The site on this Deinococci acyl-CoA thioesterase poses a problem of mixed chemistry. Nonpolar side chains lie among carboxylates on a helical surface, bordered by a short strand and by loops that carry arginines. A binder has to cover the greasy parts without stranding the charges, which are costly to take out of water. The effects on binding described here are predictions from evaluating computer-generated interfaces, so neither structures nor outcomes are measured.

The target sequence is: MSDTAPLEQDPGAQPRGPVTSIDLQLRFGDTDALGHVNNAVYASYAELGRVDFVERLRLPAGSFILARLAMDFRRQVKLGERCRITTEVARLGTTSVTMRQVMYAEDEVACEFEAVAVWFDYAANRPVPIPPEARARLLGHD

The starting binder, a nanobody, is: EVQLVESGGGLVQAGGSLRLSCVASGIISNDNPMAWYRQPPGNERDWVATILRGVTAYADSVKGRFTVSRDNAKNTLYLQMNSLEPEDTATYYCWDYRRQIWGQGTLVTVSS

Numbering runs sequentially along each chain, with no antibody scheme. Initially, the nanobody's CDR2 lies against target S44, Y45, E47 and L48, its CDR3 reaches target E47, V51 and A61, and its framework meets target E55. Each mutant is compared with the parent sequence, meaning the best design so far.

The first mutant, P33V with Y97K and Q100S, is predicted to be neutral, and the parent sequence stays. In CDR3, K97 keeps the tyrosine's contact with target V51 and forms a salt bridge to target E47, but binder R98 loses its own, so one cation may simply be replacing another. V33 in CDR1 leans more on that glutamate, while S100 largely lets go of target Y122.

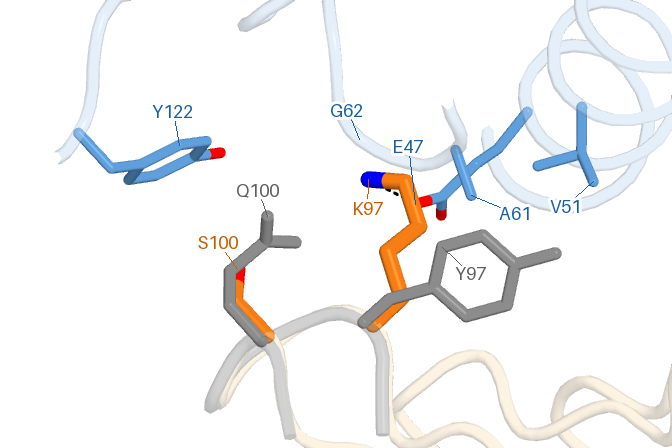
Y97K and Q100S with target E47, V51, A61, G62 and Y122, showing old side chains in gray, new ones in orange and target residues in blue. Here and below, any dashes link polar atoms that lie close in one sampled model; only those that persist from model to model count as bonds in the text.

Combining L52D, R53G and R98W is predicted to be strongly deleterious. The mutant has no reliable docked arrangement. In the parent sequence, L52 of CDR2 rests on target S44 and E47, R53 grazes the surface, and R98 pairs with target E47. Adding an acid beside that glutamate while removing two cations is plausibly repulsive, although no single mutation can be blamed.

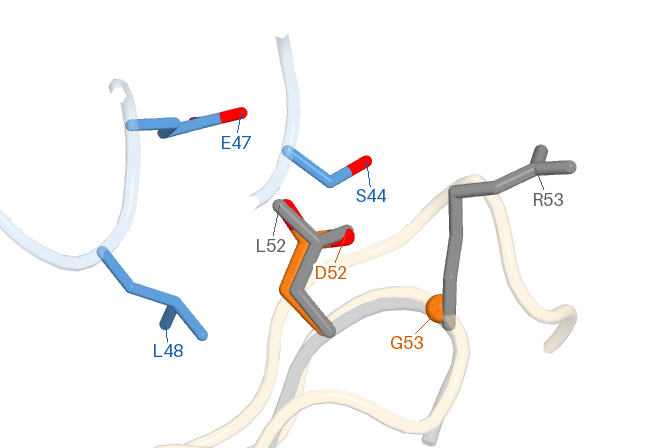
L52D and R53G, overlaid on the parent sequence's pose, with target S44, E47 and L48.

G54D, in CDR2, underperforms in silico. The glycine's backbone hydrogen bond to target R27 gives way to simple packing, and the new carboxylate sits close to target D30. An aspartate looks like a natural partner for an arginine, but the neighbouring acid probably spoils the match.

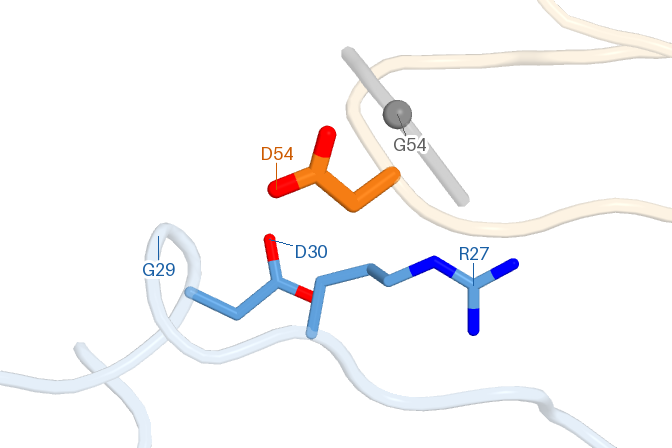
G54D with target R27, G29 and D30.

T50Y, also in CDR2, is predicted to strengthen binding and enters the parent sequence. Threonine reaches only target L48, whereas tyrosine spans target I22, L48 and D52, presumably burying more nonpolar surface. Binder T56 also gains a main-chain hydrogen bond with target Q25, and binder P33 and A57 settle against target V51 and I22, respectively. Some packing at target E55, A61 and Y122 is given up.

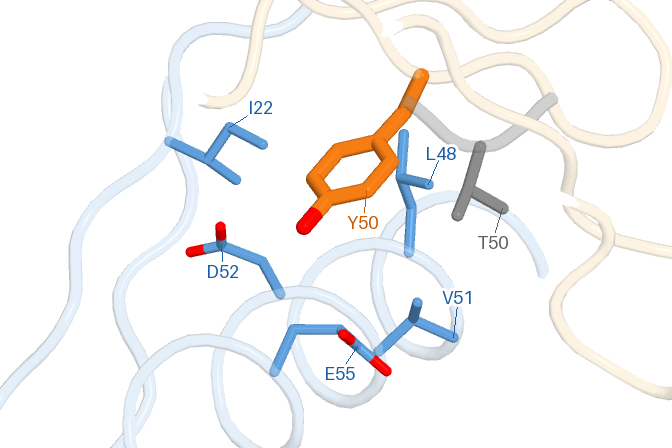
T50Y with target I22, L48, V51, D52 and E55.

On this background, G54A is predicted to weaken binding and is dropped. Like aspartate, alanine touches target R27 without keeping the backbone hydrogen bond. Next door, binder R53 loses its hydrogen bond to target S44 and its salt bridge to target E47, suggesting that even a methyl group can shift this turn.

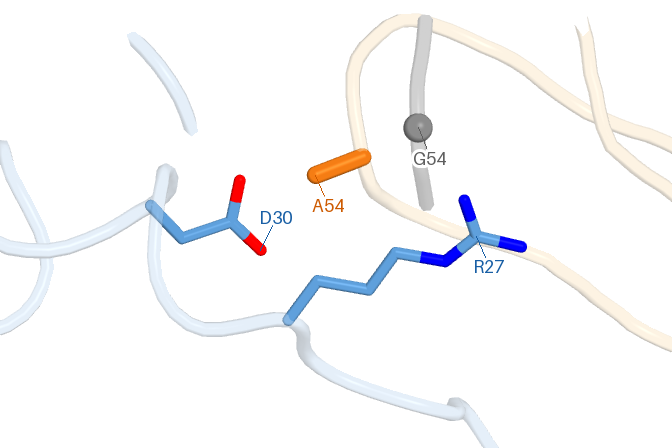
G54A with target R27 and D30.

The mutant carrying L52Y, G54A and R98H underperforms badly in silico. It cannot be placed on the target with any certainty, so its contacts are unknown. Binder L52 normally fits against target S44, E47 and L48, where a tyrosine may be too bulky, but the other two mutations could contribute.

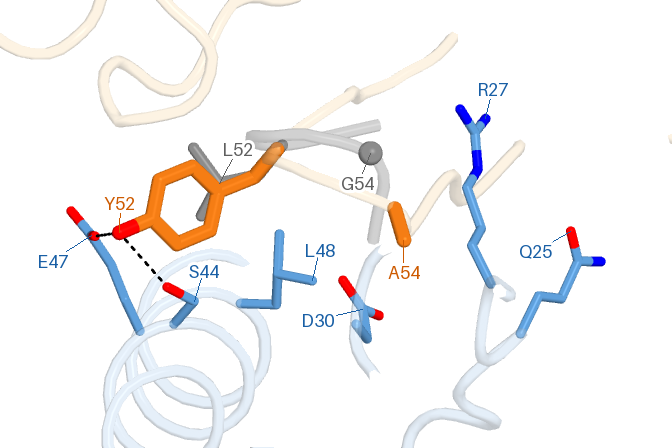
L52Y and G54A with target Q25, R27, D30, S44, E47 and L48.

G54A together with T56A and Q100N is predicted to be beneficial, and all three are carried forward. Locally there is little to explain it: A54 only skims the target loop around R27, A56 retains the main-chain bond to target Q25, and N100 touches target A61 as the glutamine does. The gains lie elsewhere, with binder Y58 hydrogen-bonding to target R27, binder V55 meeting target L24 and binder P33 meeting target E47, although binder R53 loses its salt bridge. A mutation that is unfavourable alone can evidently be accommodated in company.

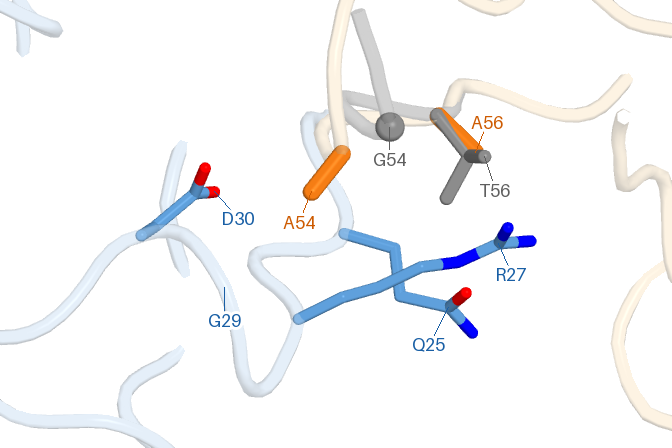
T56A and G54A with target Q25, R27, G29 and D30.

N30S, Y97H and N100Q jointly underperform in silico and are not kept. Binder position 30, in CDR1, makes no persistent contact either way. In CDR3, H97 lacks the tyrosine's packing against target V51 and A61, and Q100 only brushes target A61, which binder W95 also releases. The loop appears to sit less snugly.

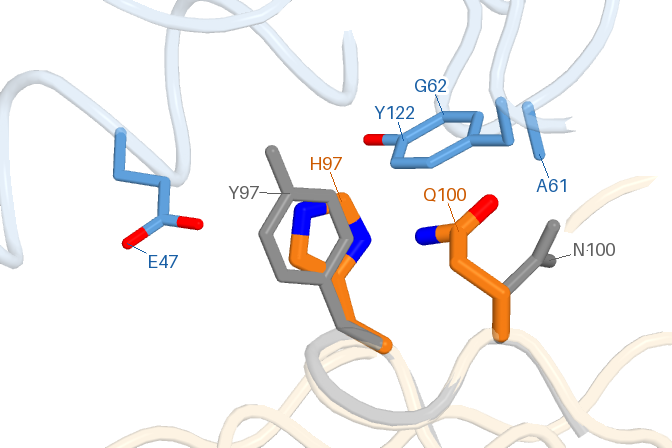
Y97H and N100Q, with the earlier binder overlaid on the new pose, near target E47, A61, G62 and Y122.

Y50T with Y97H and N100Q is predicted to weaken binding greatly. Threonine keeps only target L48 from the tyrosine's broad footprint, binder W47 leaves target I22, and the main-chain bond to target Q25 disappears. H97 again makes little contact, and Q100 moves to target Y122. The larger penalty than in the preceding mutant suggests that Y50 helps seat its neighbours.

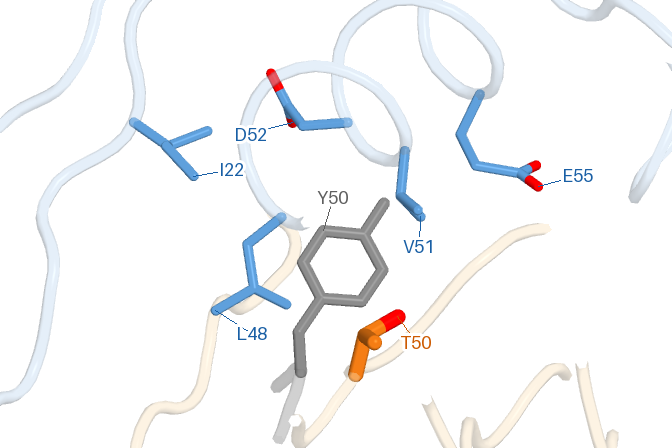
Y50T with target I22, L48, V51, D52 and E55.

By itself, R98H is predicted to be neutral, so arginine stays. The salt bridge to target E47 becomes a hydrogen bond, and it seems that a polar partner can serve here without a full ion pair.

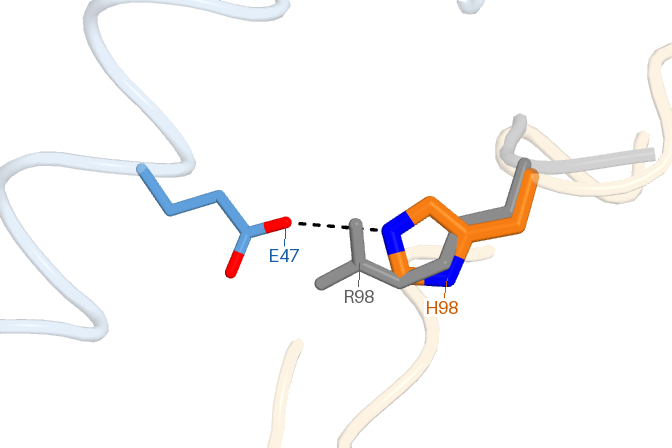
R98H with target E47.

W95H, at the base of CDR3, outperforms the parent sequence in silico and is adopted. Tryptophan lies against target E55 and A61, whereas histidine scarcely reaches the latter. Meanwhile, over in CDR2, A54 gains a main-chain hydrogen bond with target R27. Perhaps the smaller ring lets the whole domain settle, making a local loss of contact worthwhile.

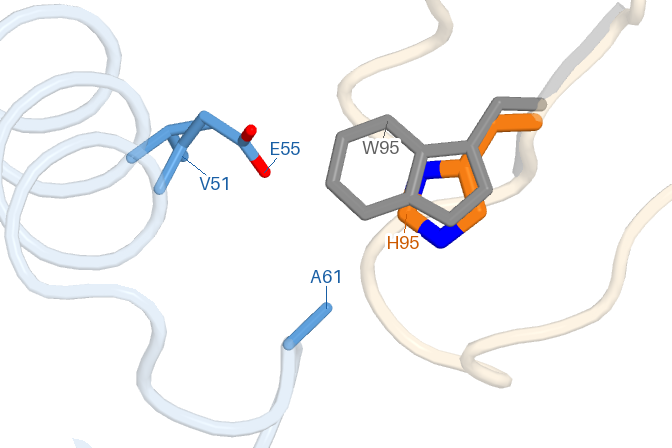
W95H with target V51, E55 and A61.

For Y97H alone, the predicted effect is neutral, and tyrosine is retained. Histidine still covers target V51 and A61, though it loses target G62 and binder A54 slips off target G29. Either ring seems adequate while that nonpolar patch remains covered.

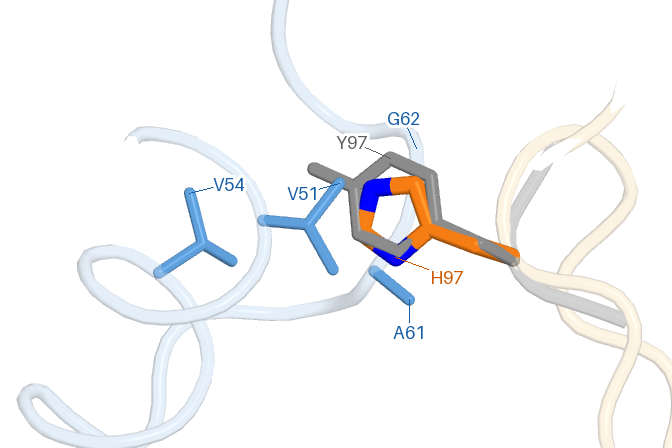
Y97H with target V51, V54, A61 and G62.

A mutant with A57S, Y97H and N100Q is predicted to be deleterious. In CDR2, S57 trades packing against target I22 for a hydrogen bond to the backbone of target D23. H97 and Q100 both hydrogen-bond to target E55, but binder Y37 loses its hold on that glutamate, and binder A54 loses its main-chain bond to target R27. The new polar contacts apparently fail to repay those displaced.

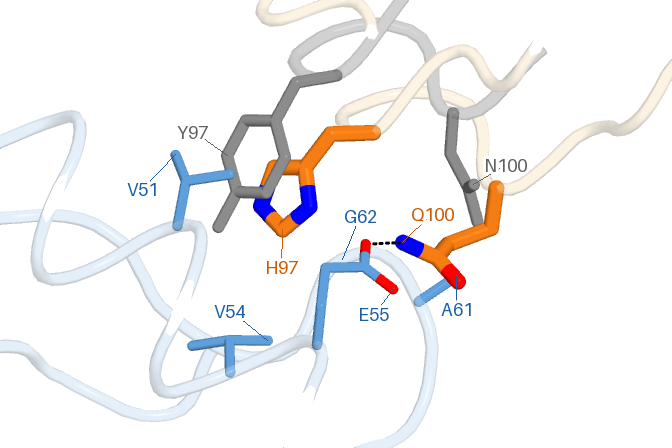
Y97H and N100Q with target V51, V54, E55, A61 and G62.

The single mutation L52Y underperforms severely in silico. No dependable pose emerges, so the reason has to be inferred from the leucine's fit against target S44, E47 and L48, which may leave no room for a long, rigid ring. This mutation would be enough to account for the earlier result with G54A and R98H.

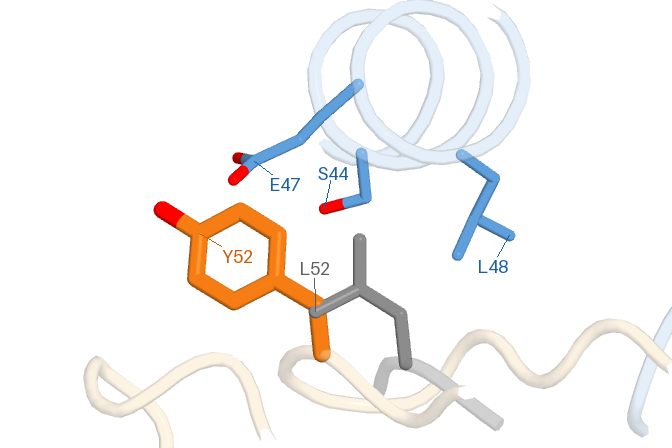
L52Y with target S44, E47 and L48.

Y50T, H95W and R98H together are predicted to be highly deleterious. Here too the binding geometry is uncertain. Since R98H is neutral on its own in an earlier background, the likelier cause is the reversal of two favourable mutations, which removes the tyrosine over target I22 and L48 and restores bulk at binder position 95.

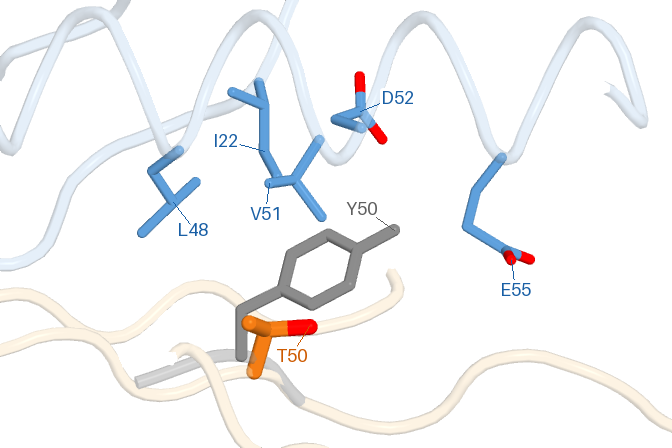
Y50T beside target I22, L48, V51, D52 and E55.

N100Q alone is predicted to weaken binding sharply, leaving the parent sequence in place. Both amides rest against target A61, so the contacts do not explain why an extra methylene costs so much. The result does suggest that Q100N contributes to the earlier three-mutation gain, and that its reversal burdens the combinations containing it.

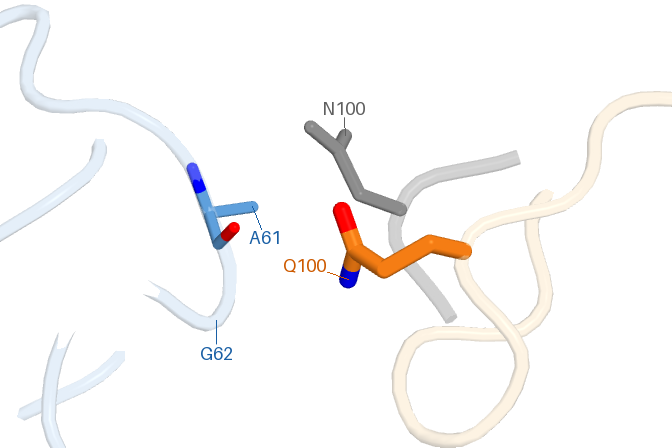
N100Q with target A61 and G62.

The best design overall carries T50Y, G54A, T56A, W95H and Q100N. It far outperforms the starting nanobody in silico, and its interface is modelled with confidence.

Its sequence is: EVQLVESGGGLVQAGGSLRLSCVASGIISNDNPMAWYRQPPGNERDWVAYILRAVAAYADSVKGRFTVSRDNAKNTLYLQMNSLEPEDTATYYCHDYRRNIWGQGTLVTVSS

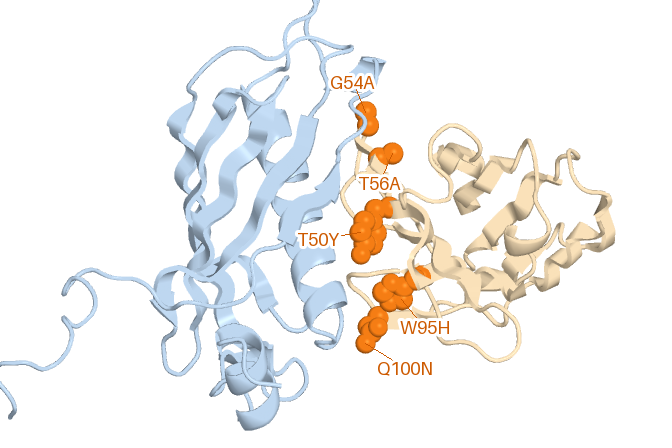
The final complex, with the target in pale blue, the binder in pale orange and the side chains that differ from the start as orange spheres.

The predictions favor a binder whose CDR2 covers the target's nonpolar surface: a broad tyrosine at binder position 50 across target I22, L48, V51 and D52, leucine at 52 against the helix, and small nonpolar side chains at 55 and 57. Alanines at binder positions 54 and 56 are compatible with main-chain pairing to target R27 and Q25, though A54 is favored only in combination. Around this core, binder Y37 and Y58 hydrogen-bond to target E55 and R27, and binder E44 and K63 pair with target R58 and D23, but none of these four binder positions is tested by mutation.

In CDR3, the preference is for histidine over tryptophan at 95, a side chain at 97 that covers target V51, a cation or hydrogen-bonding group at 98 for target E47, and asparagine over glutamine at 100. The predictions argue against shrinking binder Y50 to threonine, putting tyrosine or probably aspartate at binder position 52, bringing an acid close to target D30, and adding side-chain hydrogen bonds at the expense of existing packing and main-chain pairing.